A tryptophan on one of the target's helices lends its broad ring to the binding site, among charged side chains and small greasy patches. The target is a bacterial DUF309 domain-containing protein, possibly just one domain of it, and the binder is an 80-residue minibinder.

Target sequence: MSIHNPDRKRYTTIPFPARKFIPGKSIHPDRDPHGSHIPSLPKLDKDLHQDNWMNSQHYLYAVDLFNFGFWWEAHEVLEKIWVHSGKKSSTAIFIQGLIQIAAALLKDSQNISQGAKNLQSKGLPKLKSQSGVYLGIDVGQFVSEIERYFSGEVMDLPEIILQEKVEDI

Starting design: MSRRERRRDRELREFFDEVADELEDERTEDDIKDRFKSDFRLYRFADGDSELAQAGYSPDEVDQMARDFYRYAKRRLRNR

Backbone model:
Amino acid sequence: MSIHNPDRKRYTTIPFPARKFIPGKSIHPDRDPHGSHIPSLPKLDKDLHQDNWMNSQHYLYAVDLFNFGFWWEAHEVLEKIWVHSGKKSSTAIFIQGLIQIAAALLKDSQNISQGAKNLQSKGLPKLKSQSGVYLGIDVGQFVSEIERYFSGEVMDLPEIILQEKVEDI
Amino acid sequence: MSRRERRRDRELREFFDEVADELEDERTEDDIKDRFKSDFRLYRFADGDSELAQAGYSPDEVDQMARDFYRYAKRRLRNR
């Protein structure tokens, strides 16, 4: 049984949707009279980059969504970043990895173990295409958390912890 | 029929089976179609090199695929 830590840090003040979308099991946001869409976000006007990620409301909100179990919604926001950044760039590959891990966690929450395993096996190599601190993520640490969660070694859900890259002079 | 089209068609058939095998509580038409469309969207990002992912289907084509999947899944669920 997975464990979600409700005391996780938020990186934005943007409100969460009224409910999480679980495809096939909850009402799609387009049909929800109670307004379960994510809020409008500022326009994307710059490609996500190592030097600017901390200023991207899309990226920070996607991290909040991911860390609080809104994995469908996290994938939607990450998809916008992915499309905007050019699908073949090294940043886009890493973002695609994050999308695939969010999808794996969604499948896991639906008790679809093989689907979750398939998605993590595609996402992990994409995350591993970077090392050190990338877009604020300690890649080695985050990958280890994902691996330990899906192997059953730990029950704590993976968390994205954002930190600034340690600058070499 | 081209080699790319044959691979794409095979991938779609395999994808139909994969999604249908994963259905559990989804019984309404909307739930089943939502599941297909969400999984298809995630599949496109999960395997960007597949011919199915690269085909560039319009939203209307994806809606038609979801209706086709619903009919397929209904037959499979009756036979369980």

All structures and effects on binding described here come from computer prediction, and none from an experiment.

The binder's second helix supplies most of the starting contacts, with L42 against the target's W72, H75 and A103, and F45 against its E79 and W82. Each variant makes two swaps in the best design so far and is compared with that design.

## Positions 34 and 35

What does D34->L/R35->K do? The pair is predicted to be harmful. In the second helix, binder D34 forms a salt bridge with target R31, while binder R35 sits near the like charge of target K107. Leucine gives up the bridge, and lysine keeps the possible repulsion. The variant has no reliable placement on the target, so the blame cannot be divided.

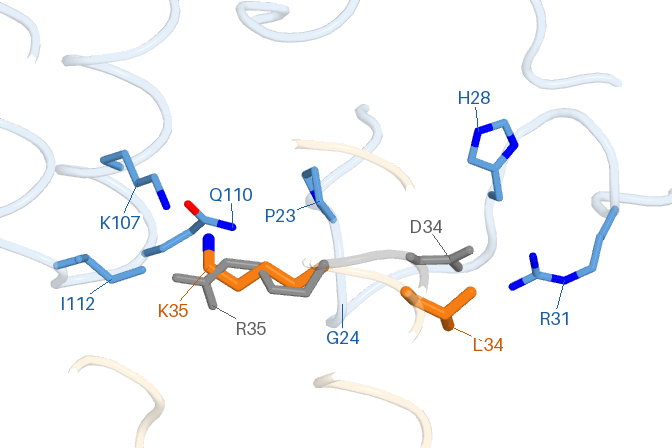
D34->L/R35->K is laid onto the earlier pose near target R31 and K107, with old side chains gray, new ones orange and target residues blue. Each close-up shows one of several predicted models, with close polar atoms joined by dashes; the text follows the consensus of the predictions, so the two can differ.

## Positions 25 and 47

How does D25->R/D47->G fare? These loop swaps are expected to harm binding. Binder D25 only grazes target K25, but D47 forms a salt bridge with target K122. Arginine brings a positive charge toward one lysine, and glycine withdraws a negative charge from the other. Either could explain why no convincing pose emerges.

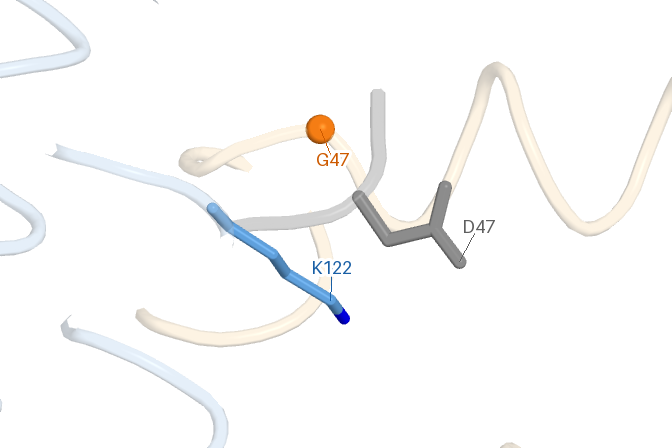
D47->G is shown with target K122.

## Positions 34 and 46

What about D34->S/A46->E? The prediction is harmful, and the binder's position becomes uncertain. Serine cannot replace the salt bridge to target R31. Binder A46 rests against target Q100 and shares a backbone hydrogen bond with it, and a long, charged glutamate may fit poorly there.

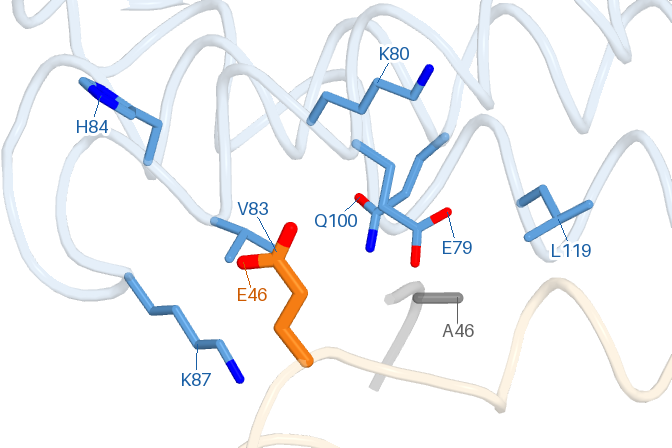
A46->E is laid onto the earlier pose, with target E79, Q100 and L119.

## Positions 30 and 41

Does D30->M/R41->K help? No, it is predicted to be harmful, leaving no dependable pose. Methionine removes a negative charge that lies against target R31. Binder R41 bridges to both E76 and E79 on the target, and lysine, though still positive, may span two acids less easily than arginine's forked tip.

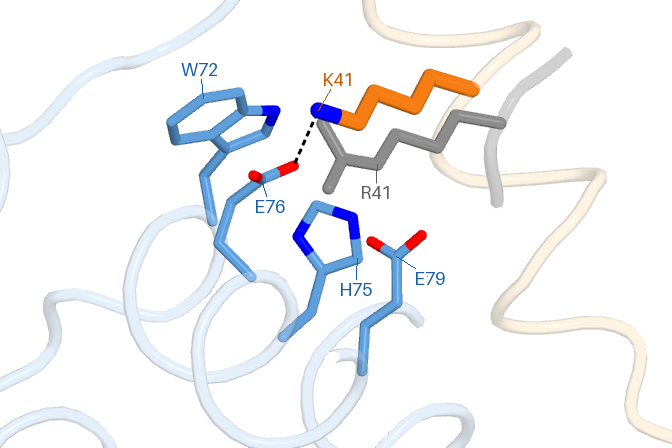
R41->K is shown with target W72, E76 and E79.

## Positions 35 and 42

What follows from R35->M/L42->G? A harmful effect on binding is predicted, with no settled complex. Methionine removes the like charge near target K107, but glycine strips away the side chain that covers target W72, H75 and A103. Glycine also tends to loosen helices, making it a plausible culprit.

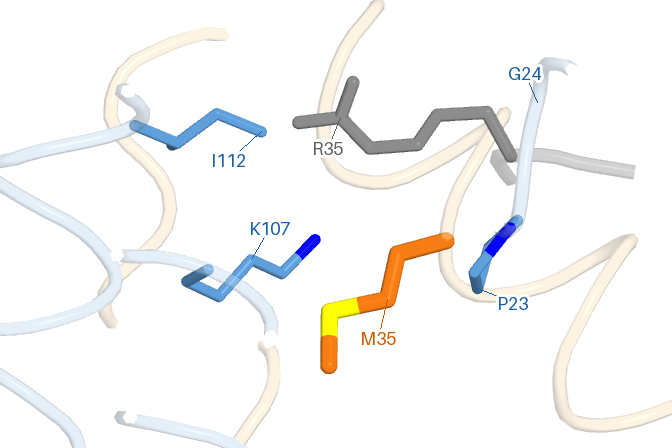
R35->M is shown with target P23 and K107.

## Positions 18 and 26

How does the design take E18->D/E26->H? The swaps are modelled as harmful. Binder E18, in the first helix, just brushes target N118, and E26, in the following loop, leans on target G24. Such light contacts do not explain why the variant lacks a trustworthy pose.

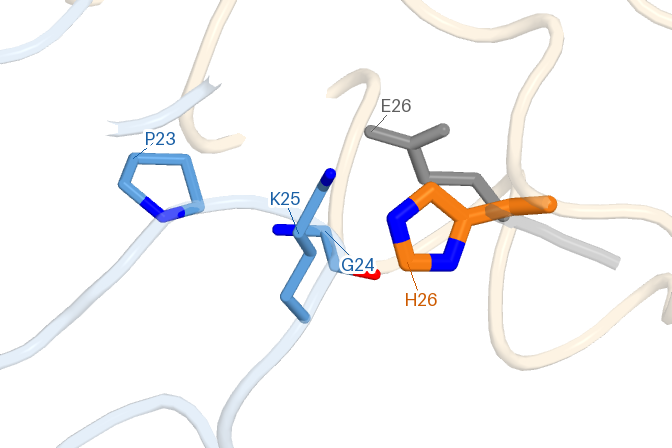
E26->H is laid onto the earlier pose beside target P23, G24 and K25.

## Positions 31 and 38

What happens with D31->N/S38->R? This combination is predicted to be harmful, and its docking is uncertain. Binder D31 lies against target G24, and asparagine keeps its shape without its charge. The small S38 nestles against target P23 and W72, where arginine may be too bulky.

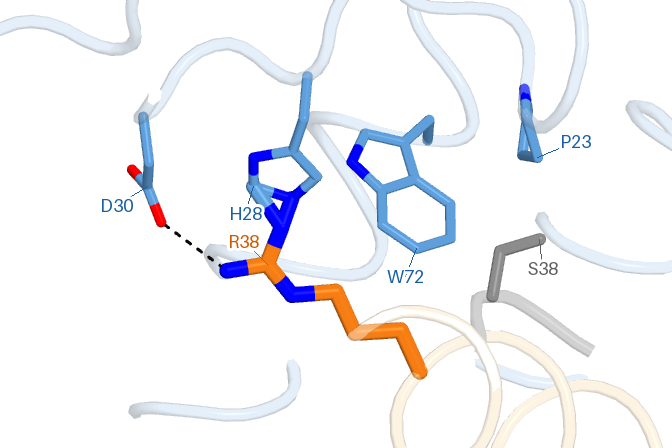
S38->R is shown with target P23, H28 and W72.

## Positions 31 and 39

Is D31->H/D39->E an improvement? It is computed to be harmful, with no clear binding position. Histidine puts a ring where binder D31 meets target G24. Glutamate keeps the charge that binder D39 pairs with target K107 but extends its reach, so shape may matter at either spot.

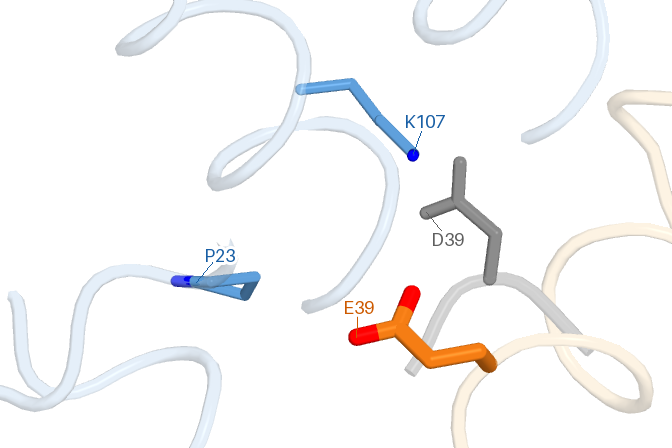
D39->E is shown with target P23 and K107.

## Positions 34 and 46 again

What comes of D34->Q/A46->Y? Harm to binding is predicted, and the binder cannot be placed with confidence. Glutamine can hydrogen-bond but cannot form the salt bridge to target R31. Tyrosine is far larger than the alanine beside target Q100 and may crowd it.

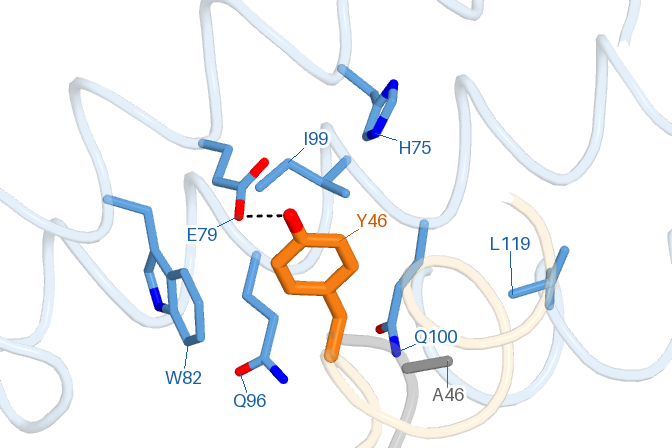
A46->Y is shown with target W82, Q96, Q100 and L119.

## Positions 18 and 47

How does E18->H/D47->E compare? It comes out as harmful in the prediction. Histidine alters a faint contact with target N118, and glutamate lengthens the acid that pairs with target K122. Both changes look mild, and the old contacts offer little reason for the unresolved pose.

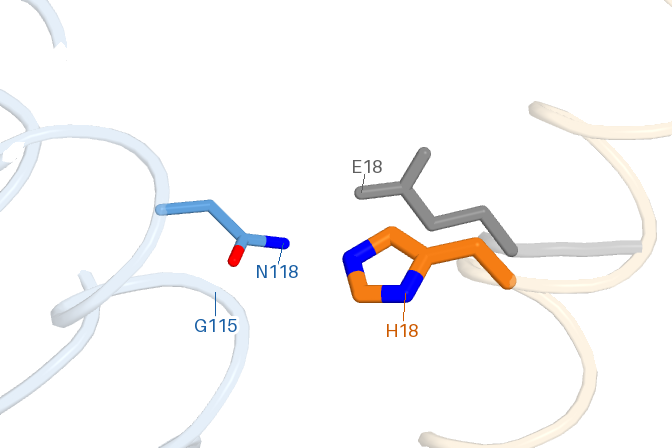
E18->H is laid onto the earlier pose near target G115 and N118.

## Positions 22 and 39

What is the effect of E22->D/D39->N? The two are predicted to be harmful together, giving no credible pose. Binder E22 and D39 both form salt bridges with target K107, and E22 also rests on target I112. Shortening one acid while neutralizing the other may leave that lysine poorly matched.

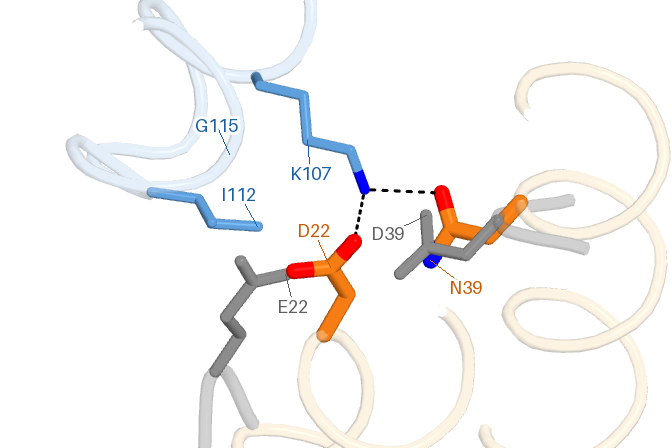
E22->D/D39->N is shown with target K107 and I112.

## Positions 30 and 45

Where does D30->E/F45->S lead? It is predicted to be helpful. The longer E30 still lies against target R31 and now forms a salt bridge with it. Binder S45 keeps the phenylalanine's contacts with target E79 and W82 and the backbone hydrogen bond to Q96. It also touches target I99 and hydrogen-bonds to E79.

A small hydroxyl may suit this partly polar spot better than a large ring, though either swap could drive the gain. Both carry forward in the best design so far.

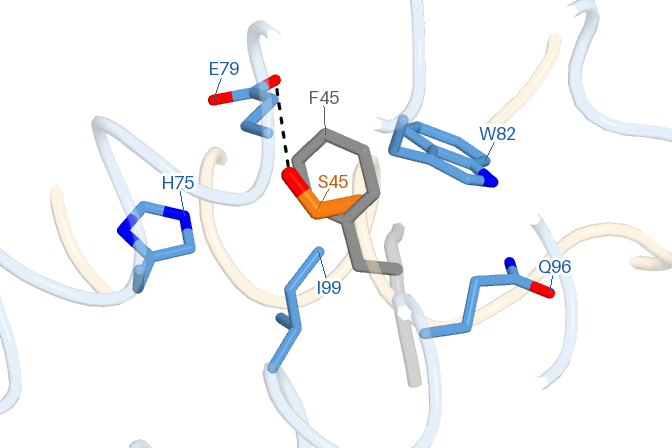
F45->S is shown with target E79, W82, Q96 and I99.

## Positions 34 and 47

What does D34->Y/D47->Q bring? It is predicted to be very harmful, and the well-defined pose disappears. Tyrosine replaces the salt bridge to target R31 with a bulky ring. Binder D47 now only skims target Q96 and K122, so position 34 is the likelier cause, though it is not tested alone.

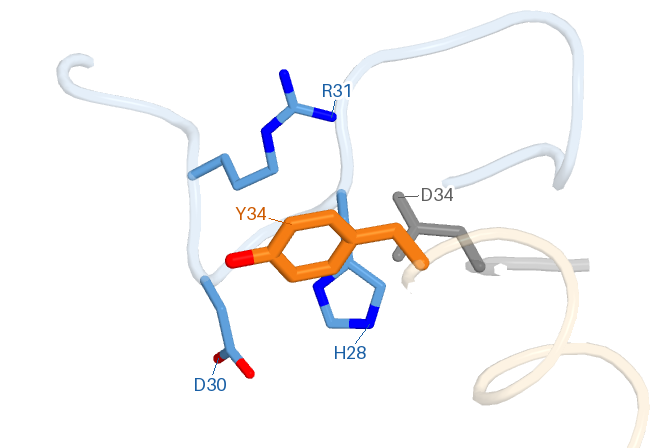
D34->Y is shown with target H28, D30 and R31.

## Positions 30 and 34

What if the design takes E30->D/D34->E? The predicted effect is strongly harmful, with no firm placement. Both binder acids form salt bridges with target R31 beforehand, and the swaps exchange their lengths while preserving total charge. This suggests that where each charge sits matters, as well as its presence.

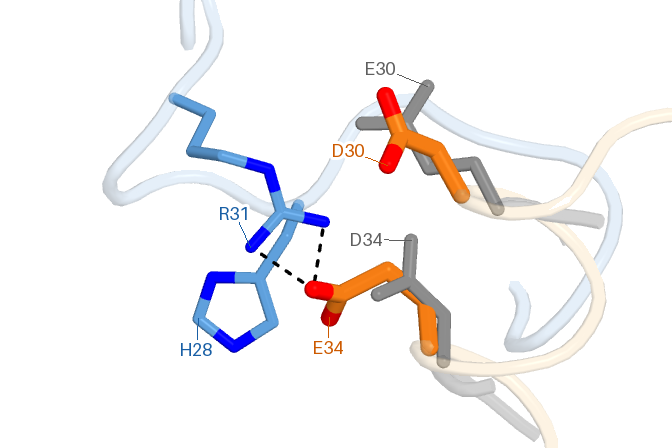
E30->D/D34->E is shown with target H28 and R31.

## Positions 45 and 48

How does S45->H/G48->Q turn out? It is modelled as very harmful, and the binder shifts on the target. H45 still touches target E79, W82 and I99 and adds a backbone hydrogen bond to Q100 alongside the one to Q96, but the hydrogen bond to E79 is gone. In the loop, Q48 finds no lasting partner where glycine grazed target Q96. The larger side chains may push the binder out of place.

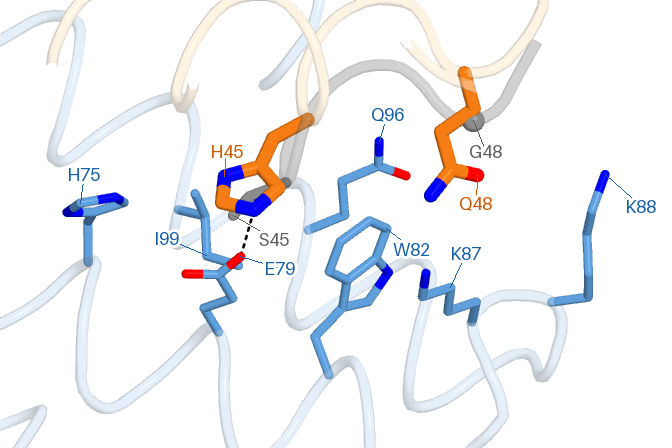
S45->H/G48->Q is shown with target E79, W82, Q96 and I99.

## Positions 46 and 56

What changes with A46->T/G56->E? The pair is predicted to be very helpful. Binder T46 keeps alanine's contact and backbone hydrogen bond with target Q100 and also reaches target L119, while binder D34 gains a contact with target H28. Threonine's short branch may fill spare room without crowding.

Loop position 56 has no persistent target contact before or after, but an indirect contribution cannot be excluded. Both swaps join the best design so far.

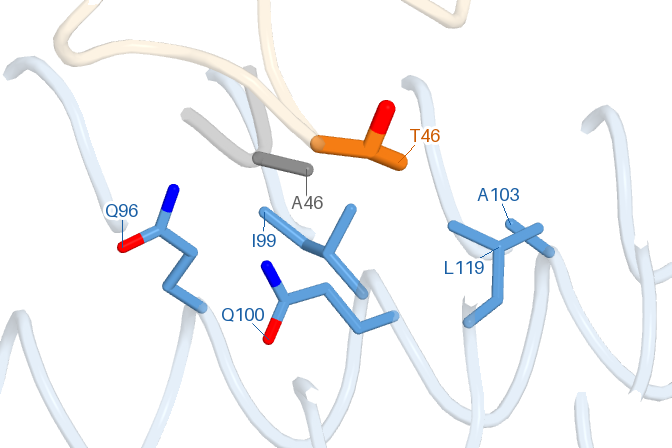
A46->T is shown with target Q100, A103 and L119.

## Positions 41 and 46

How does R41->L/T46->G perform? The prediction is severely harmful. Binder L41 still lies on target W72 but loses the salt bridge to E76. G46 gives up target L119 and the backbone hydrogen bond to Q100, merely brushing Q96 and Q100.

Binder R35, S38 and S45 also lose target P23, F21 and E79, respectively. New contacts from binder D25, E26 and D31 to the target's G24 and K25 apparently do not make up for the looser hold along the helix.

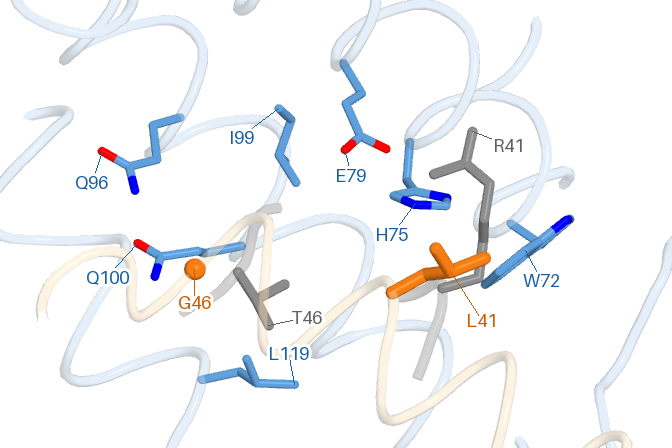
R41->L/T46->G is shown with target W72, Q100 and L119.

## Positions 34 and 48

What results from D34->L/G48->A? This variant is predicted to be helpful. Binder L34 gives up the salt bridge but lies against target H28 and R31, and binder D31 gains a bridge to that arginine. A48 settles against target W82, which glycine hardly reached. The gain comes despite binder S38 losing target P23 and D39 losing its bridge to target K107.

D34->L was earlier part of a harmful pair. It may work here because E30 and D31 satisfy the arginine's charge, although A48 could account for the gain. Both swaps are kept.

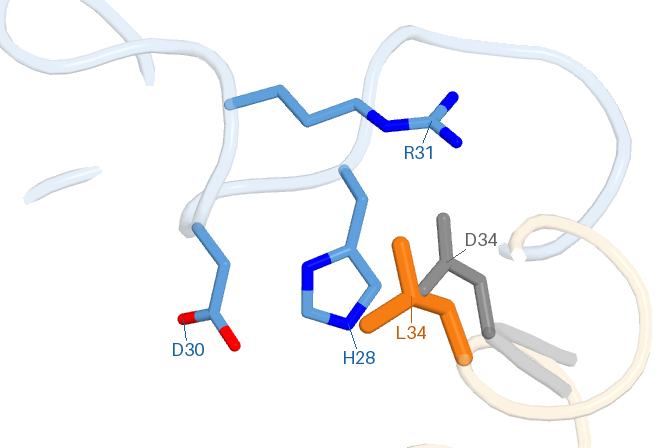
D34->L is shown with target H28, D30 and R31.

## What the target wants

The best design overall carries D30->E/D34->L/F45->S/A46->T/G48->A/G56->E. It is predicted to bind far better than the start, with a confidently modelled interface.

Final design: MSRRERRRDRELREFFDEVADELEDERTEEDIKLRFKSDFRLYRSTDADSELAQAEYSPDEVDQMARDFYRYAKRRLRNR

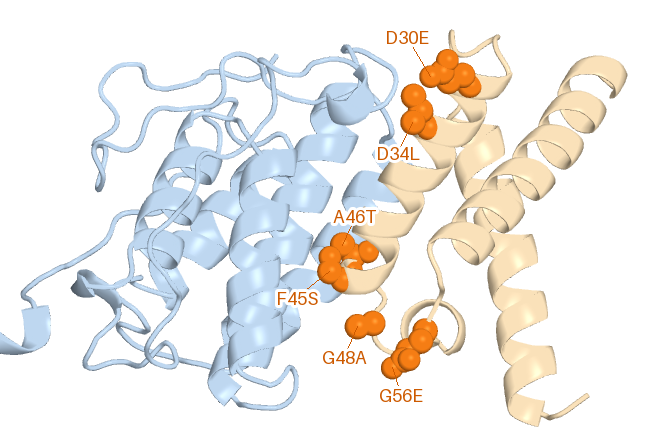
The final complex is shown with the target pale blue, the binder pale orange and the side chains that differ from the start as orange spheres.

The predictions favor an interface carried by the binder's second helix and the loop after it. At one end, acidic E30 and D31 pair with target R31, with nonpolar L34 alongside. In the middle, small S38 meets target F21 and W72, R41 pairs with target E76, and greasy L42 covers target H75 and A103. At the other end, compact side chains are favored: S45 and A48 against target W82, and T46 against target Q100 and L119. Binder acids E22, E24 and D47 meet target K107, K25 and K122, respectively.

The predictions lean against glycine at binder positions 42 and 46, bulky side chains at 38, 45, 46 and 48, replacing R41, and exchanging the acid lengths at 30 and 34. Because the swaps come in pairs, these preferences remain inferences, and the same side chain can fare differently as its neighbors change.